Antibody recognition of a Streptomyces DUF4279 domain-containing protein

The target was a DUF4279 domain-containing protein from Streptomyces: MIEIAQITSLLGIDPDRTVAVGQVPSGSVLRKPASRNTWQIIESGDDSADVDEMLRRICGRLGPVREEIRSLRNAGCEVMVSVIQYLAAADRTGPGFSMDSATLEFISFVGAELDVDQYVIE

The starting antibody Fv, with its heavy chain (HC) and light chain (LC) each numbered sequentially, was: VH: EVQLQESGPGLVKPSETLSLTCTVSGFKVKFRTLSWVRQPPGKGLEWLGVMNSNGDTVYNSVFKSRLTISKDNSKNQVSLKLSSVTAADTAVYYCARTAEGLNFYPYWGQGTLVTVSS VL: DIVLTQSPDSLAVSLGERATINCRASESLDLDGIILLHWFQQKPGQPPKLLIYRGSKRASGIPDRFSGSGSRTDFTLTISSLQAEDVAVYYCHQTKSGVQTFGGGTKVEIK

Predicted complex (target, then binder):
């Protein structure tokens, strides 16, 4: 099992959020100690934020270490990009976002799975 | 297009094991937290247990000794087993999914009735 | 386990009038400034439908006649002008603890 400190050391980047094995994650549904280490980079925004802009920011932060991320994936780490959108009911132009080719190349190179979850809120 | 569908035998004999499957589409169980909830005929909702993306579980204290929740990421399924059933276990069984990171359940299956009878 | 007690068990309200449903928790449902109490509507033969999450936020597609209020241990679901399609059983639900619980339900009928 790869330690959080080893990931930070390998990447040379401080994570935005971590959960260590044995810790109860903040806001967790289970309220139970985590069974896996989690290391995250997070970009977030308000109602005016653009998802593809946030994805470009993540790629800017992590692009220089793409080889190191790929080596972590090859060593058994799961690599995932998660997009969560909260969409206002008043904005009925349709939920969507785009990704430029550099973002797609990064995701593919590191072997990440892309997961998107969208919610319309009041 | 998030959809959840419960399936199982419909009829189970007392003392046997009730087995149900929740098959999902529009998302991967690998990345989500799901719960099982049941409702005996004419009665209220009973929460049974939850499984997160890592496969960790928490069970209702009353059912803990008889209840197992498991998943198969390749089949995109979450399963429920309840052992040593009695007539009191007759209910409609639902699977439900959280909104990611938000600790509430906007997505439910239609439910499947399981009757425990000799 | 956190016990949720709903009152009343049943309620008859005239069309267009206000319906008020209470849920009391055996301990505070506030966790780090977030209220982990939710409300569901259930009609016969249907799964529960989420109405209100986190105490006061309406789920997608829920009319604004439904509102949630309260904090800590005392919570209220209000239907400001009851419509015929609101005849249902209403449940409160907590997700603060790992062991989740529902209230016993409140049946709402037209008077």
């Amino acid at each position: 099992m790869i330690e959080i400190a080893q990931i930070t050391s390998l990447l040379g980047i401080d994570p935005d959020r971590t959960v260590a094995v044995g810790q109860v994650p903040s806001g967790s549904v289970l309220r139970k100690p985590a069974s896996r280490n989690t290391w995250q980079i997070i970009e977030s925004g308000d109602d005016s934020a653009d998802v593809d802009e946030m994805l470009r920011r993540i790629c800017g932060r992590l692009g220089p270490v793409r080889e190191e991320i790929r080596s972590l994936r090859n060593a058994g780490c799961e690599v995932m990009v998660s997009v969560i959108q909260y969409l206002a009911a008043a904005d009925r132009t349709g939920p969507g976002f785009s990704m430029d080719s550099a973002t797609l190349e990064f995701i593919s190179f590191v072997g990440a799975e892309l997961d998107v979850d969208q919610y319309v809120i009041e | 297009e998030v959809q959840l569908q419960e399936s199982g035998p419909g009829l189970v004999k007392p003392s046997e094991t009730l087995s149900l499957t929740c098959t999902v589409s529009g998302f991967k169980v690998k990345f989500r937290t799901l719960s099982w909830v049941r409702q005996p005929p004419g009665k209220g909702l009973e929460w049974l247990g939850v499984m997160n993306s890592n496969g960790d579980t928490v069970y209702n204290s009353v059912f803990k000794s008889r209840l197992t929740i498991s998943k198969d990421n390749s089949k995109n399924q979450v399963s429920l087993k309840l052992s040593s059933v009695t007539a009191a276990d007759t209910a409609v069984y639902y699977c439900a999914r959280t909104a990611e990171g938000l600790n509430f359940y906007p997505y439910w299956g239609q439910g499947t009735l399981v009757t425990v009878s000799s | 386990d956190i016990v949720l007690t709903q009152s009343p068990d049943s309620l008859a309200v005239s069309l267009g009038e206000r319906a008020t449903i209470n849920c009391r928790a055996s301990e505070s449902l506030d966790l780090d400034g977030i209220i982990l109490l939710h409300w569901f509507q259930q009609k016969p033969g249907q799964p529960p439908k989420l109405l209100i999450y986190r105490g006061s936020k309406r789920a997608s597609g829920i009319p604004d006649r439904f509102s949630g209020s309260g904090s800590r241990t005392d919570f209220t679901l209000t239907i400001s002008s009851l419509q015929a399609e609101d005849v249902a059983v209403y449940y409160c639900h907590q997700t603060k603890s790992g062991v989740q619980t529902f209230g016993g339900g409140t049946k709402v009928e037209i008077k």

All structures and binding effects described here were computed, and none was measured.

(1) The first mutant, HC R97S/Y105W, altered CDR-H3, where R97 formed a salt bridge with target D117 and a hydrogen bond to target Y119, and Y105 grazed target V29. Predicted affinity fell sharply, and no reliable binding pose emerged. Serine can replace neither the charge nor the reach of arginine, although the bulky tryptophan may also have contributed.

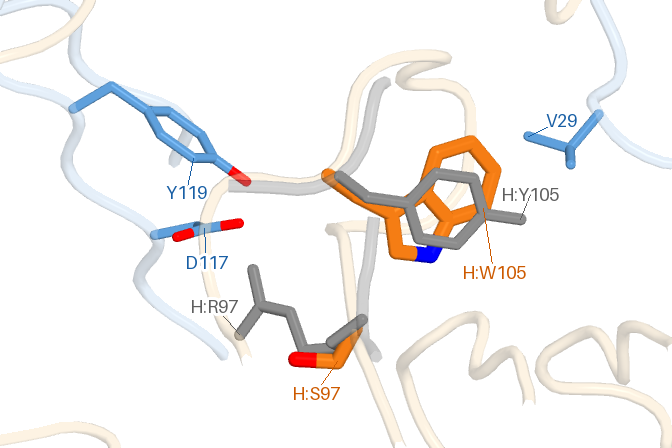
HC R97S/Y105W near target V29, D117 and Y119, with old side chains in gray, new ones in orange and target residues in blue. These views use one predicted model apiece and draw its polar contacts as dashes; a bond that most other predictions lack is treated as absent in the text.

(2) LC S97L replaced a CDR-L3 serine that lightly touched target V29 and R31. The mutant greatly underperformed the parent sequence in silico and could not be placed with confidence. So faint a contact explains little, but a larger, nonpolar side chain may fit poorly beside this target loop.

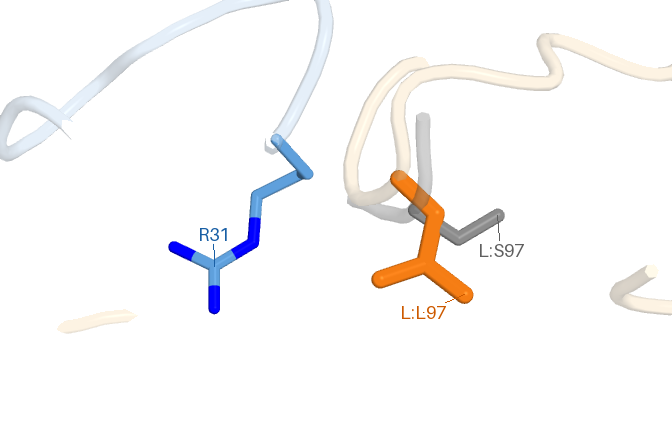
LC S97L beside target R31.

(3) In HC R32T/Y107W, the CDR-H1 arginine had formed salt bridges with target D115 and D117, and the CDR-H3 tyrosine had rested against target Y119. The modelled interface deteriorated severely, leaving the pose uncertain. Uncompensated loss of the salt bridges was a plausible cause, as was crowding by tryptophan.

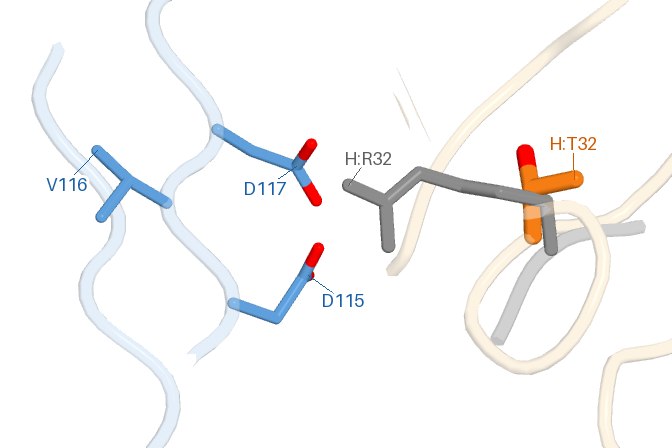
HC R32T with target D115, V116 and D117.

(4) HC D56R was combined with LC G98R. The CDR-H2 aspartate had hydrogen-bonded to target S35, while the CDR-L3 glycine had brushed target V29, L30 and R31. Predicted affinity dropped steeply, and no dependable contacts could be assigned. Both mutations added bulk and positive charge near a loop already carrying target R31, K32 and R36, so either might have been repelled.

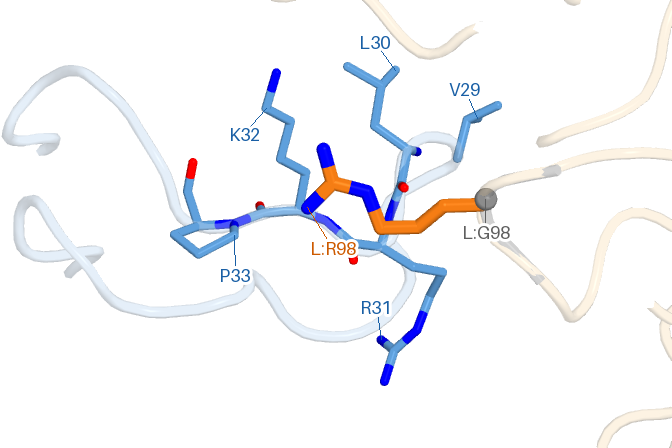
LC G98R laid onto the parent pose, with target V29 through P33.

(5) LC S60L/G98R paired the same glycine mutation with a change in CDR-L2, where S60 lay against target V120. In silico, this mutant underperformed by a wide margin and had no well-defined pose. The recurrence of G98R cast suspicion on it, though its effect was not separated from that of the leucine.

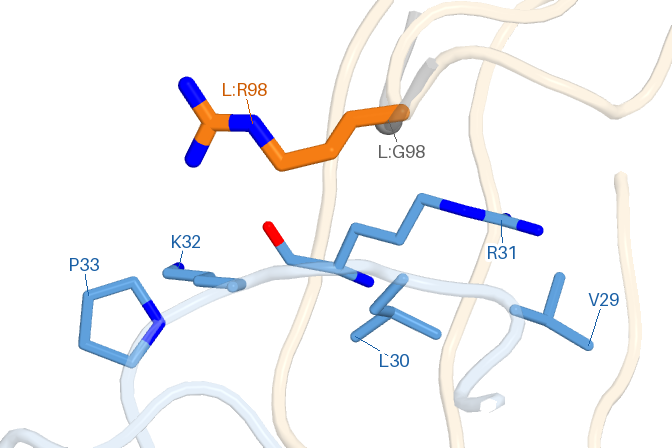
LC G98R alongside target V29 through P33.

(6) HC R32M, at the arginine bridging target D115 and D117, accompanied LC L31D, at a CDR-L1 leucine in marginal contact with target R31. A large fall in predicted affinity followed, with the binding geometry unresolved. Methionine retains much of arginine's length but offers carboxylates neither a charge nor a hydrogen-bond donor. That may explain the loss, although the LC mutation could share responsibility.

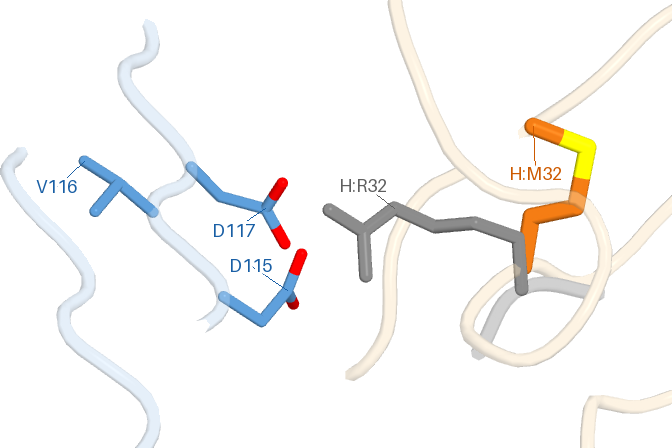
HC R32M with target D115, V116 and D117.

(7) The single mutation HC D56G removed the side chain that hydrogen-bonded to target S35. The modelled interface deteriorated drastically, and no trustworthy pose remained. The aspartate therefore appeared important in itself, perhaps for its hydrogen bond and its negative charge near the basic loop. Glycine may also have loosened CDR-H2.

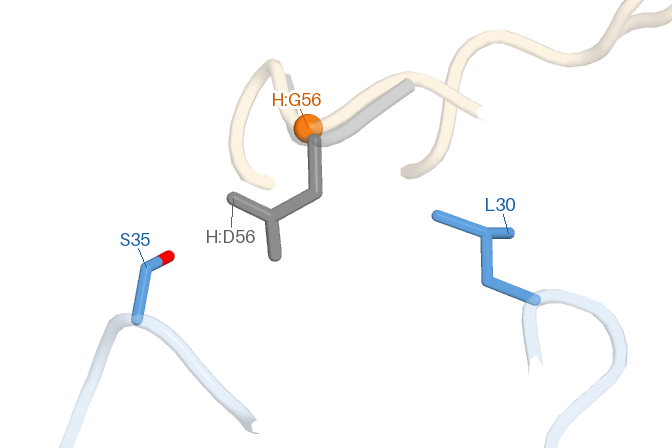
HC D56G laid onto the parent pose, with target L30 and S35.

(8) HC F31A was joined by LC G98E. The CDR-H1 phenylalanine had packed against target M80, E113 and D115, and the glycine had skimmed target V29 through R31. The mutant underperformed badly in silico, with no convincing placement on the target. Removing the ring probably sacrificed useful packing. Alternatively, LC position 98 may lack room for a long side chain of either charge, though it was never mutated alone.

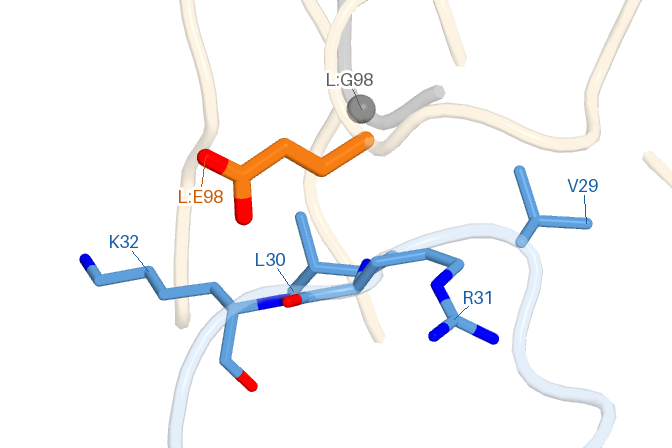
LC G98E near target V29, L30, R31 and K32.

(9) LC L36E/A59M changed a CDR-L1 leucine with no persistent target contact and a CDR-L2 alanine that just reached target E122. Predicted affinity was essentially unchanged, and the parent sequence was retained. LC E36 formed a salt bridge with target R31, LC L31 packed against the same arginine, and LC M59 only grazed target V120 and E122. The new ion pair may merely have repaid the cost of stripping water from its charges.

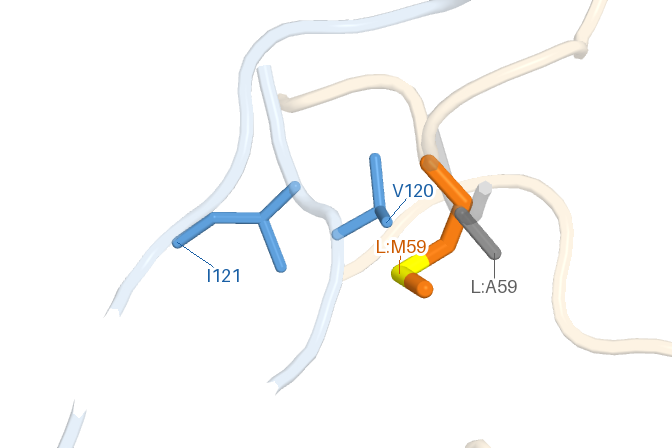
LC A59M beside target V120 and I121.

(10) HC N52D/Y107F altered a CDR-H2 asparagine lying against target L30 and the CDR-H3 tyrosine on target Y119. This mutant outperformed the parent sequence in silico and took its place. Both new residues kept those contacts, and the backbone of LC G61 gained a hydrogen bond to target E122. Aspartate may have complemented the basic loop, while phenylalanine preserved aromatic packing without a hydroxyl to satisfy, but neither could be credited alone.

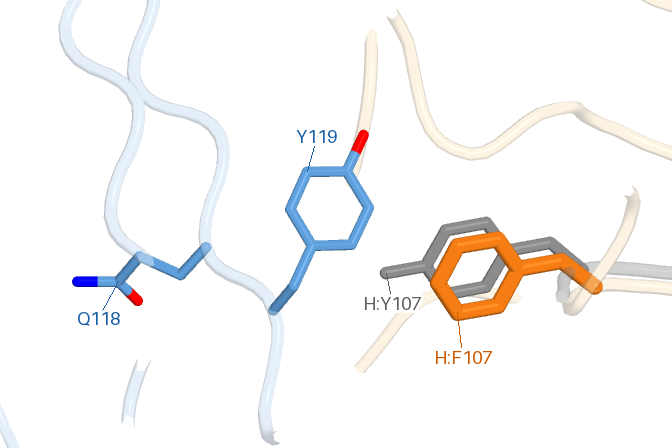
HC Y107F with target Q118 and Y119.

(11) HC Y105F removed the hydroxyl from the CDR-H3 tyrosine that made glancing contact with target V29. The modelled interface improved, and the mutation was carried forward. HC F105 now packed against target Y119 and I121, while HC A99 gained contact with target V29. The less polar ring probably settled more readily onto this hydrophobic stretch of strand.

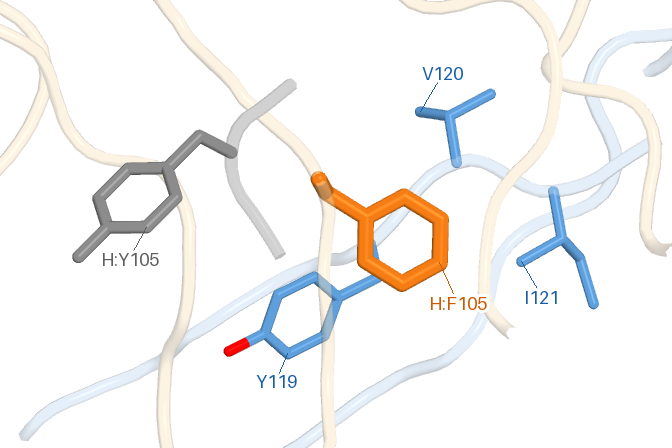
HC Y105F with target Y119, V120 and I121, the earlier antibody laid onto the new pose.

(12) HC T57K replaced a CDR-H2 threonine whose backbone hydrogen-bonded to target K32. Predicted affinity fell, and the mutation was dropped. The backbone bond survived, but a hydrogen bond between HC N103 and target Y86, present in the parent sequence, disappeared. Local contacts did not explain the result, although added positive charge near the basic loop may have been unfavorable.

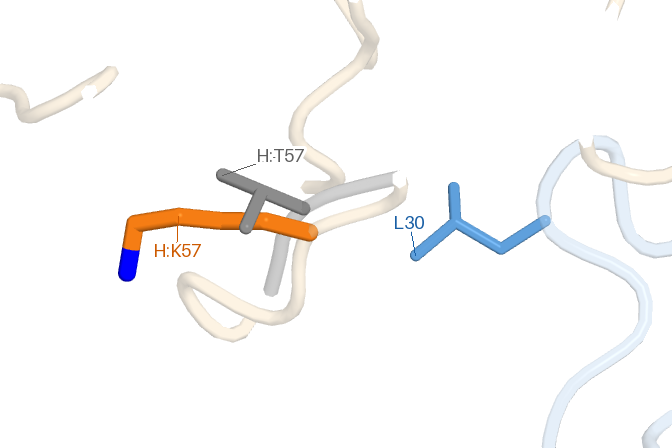
HC T57K near target L30.

(13) HC R32Y exchanged the arginine that paired with target D115 and D117 and, in the current parent sequence, also hydrogen-bonded to the backbone of target V116. The modelled interface deteriorated greatly. Tyrosine packed against and hydrogen-bonded to both aspartates, HC K28 gained a salt bridge with target E113, and HC E100 engaged target D117. However, HC A99, L102 and N103 lost contacts with target V29, G27 and Y86, respectively. The gains apparently could not offset the loss of arginine's charge and of these CDR-H3 contacts.

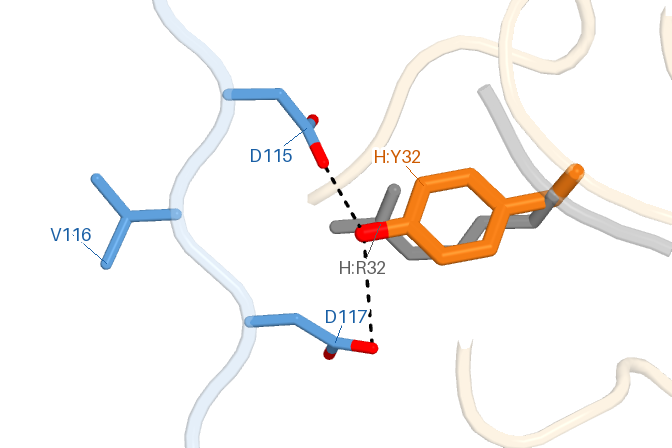
HC R32Y with target D115, V116 and D117.

(14) HC R32Y/T98L combined that arginine mutation with one at a CDR-H3 threonine lacking any stable target contact. Predicted affinity rose, and both mutations were kept. HC L98 packed against target V29, which HC T33 and A99 relinquished. HC A99 instead lay against target Y119, to which the backbone of HC E100 hydrogen-bonded. HC Y32 packed against both aspartates and hydrogen-bonded to target D115. As before, HC K28 paired with target E113 and HC L102 left target G27. Comparison with R32Y alone pointed to leucine as the difference, probably through hydrophobic contact with the valine and a reseating of CDR-H3. Whether T98L would help with arginine retained was not tested.

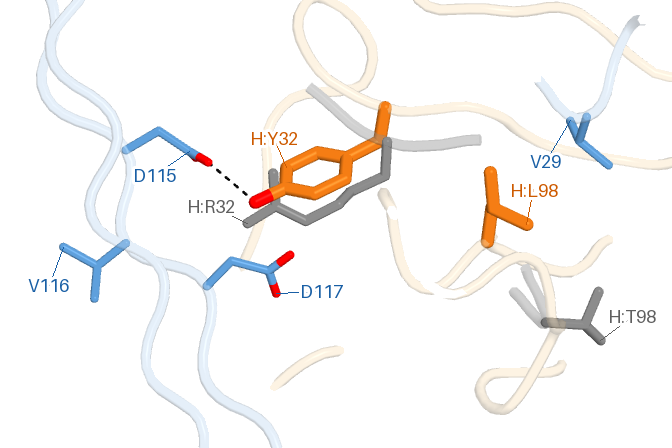
HC R32Y/T98L with target V29, D115, V116 and D117.

The best design overall carried HC R32Y/N52D/T98L/Y105F/Y107F with an unchanged LC, and far outperformed the starting antibody in silico: VH: EVQLQESGPGLVKPSETLSLTCTVSGFKVKFYTLSWVRQPPGKGLEWLGVMDSNGDTVYNSVFKSRLTISKDNSKNQVSLKLSSVTAADTAVYYCARLAEGLNFFPFWGQGTLVTVSS VL: DIVLTQSPDSLAVSLGERATINCRASESLDLDGIILLHWFQQKPGQPPKLLIYRGSKRASGIPDRFSGSGSRTDFTLTISSLQAEDVAVYYCHQTKSGVQTFGGGTKVEIK

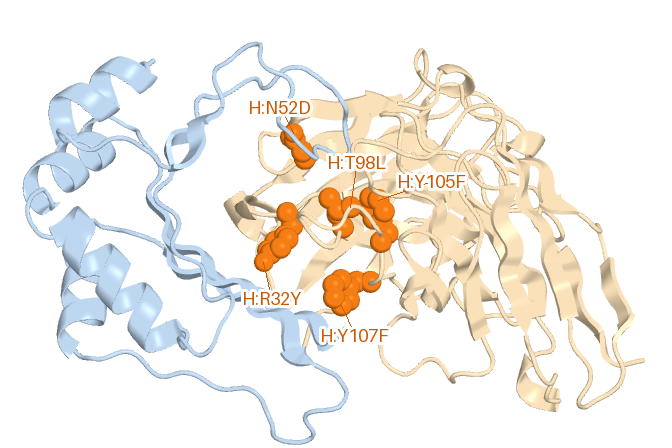
The final complex, with the target in pale blue, the antibody in pale orange and the mutated side chains as orange spheres.

The predictions favored a binder that matched three target surfaces. Along the acidic strand bearing target E113, D115 and D117, they favored basic side chains at HC 28, 30 and 97 and an aromatic ring at HC 31, although these were inferred from contacts and paired mutations. HC 32 called for arginine, or for tyrosine accompanied by leucine at HC 98. Around target Y119 and I121, they favored nonpolar CDR-H3 packing, with phenylalanine at HC 105 and 107, although HC F105 was not among the final model's contacts. On the basic loop from target V29 to R36, they favored aliphatic residues at HC 50, 58 and 98 against target V29 and L30, with aspartate at HC 56 and possibly HC 52.

The predictions argued against removing HC D56, replacing HC R32 without compensation and adding positive charge near the basic loop. They also favored keeping LC 97, and probably LC 98, small, even though both made little contact in the starting model.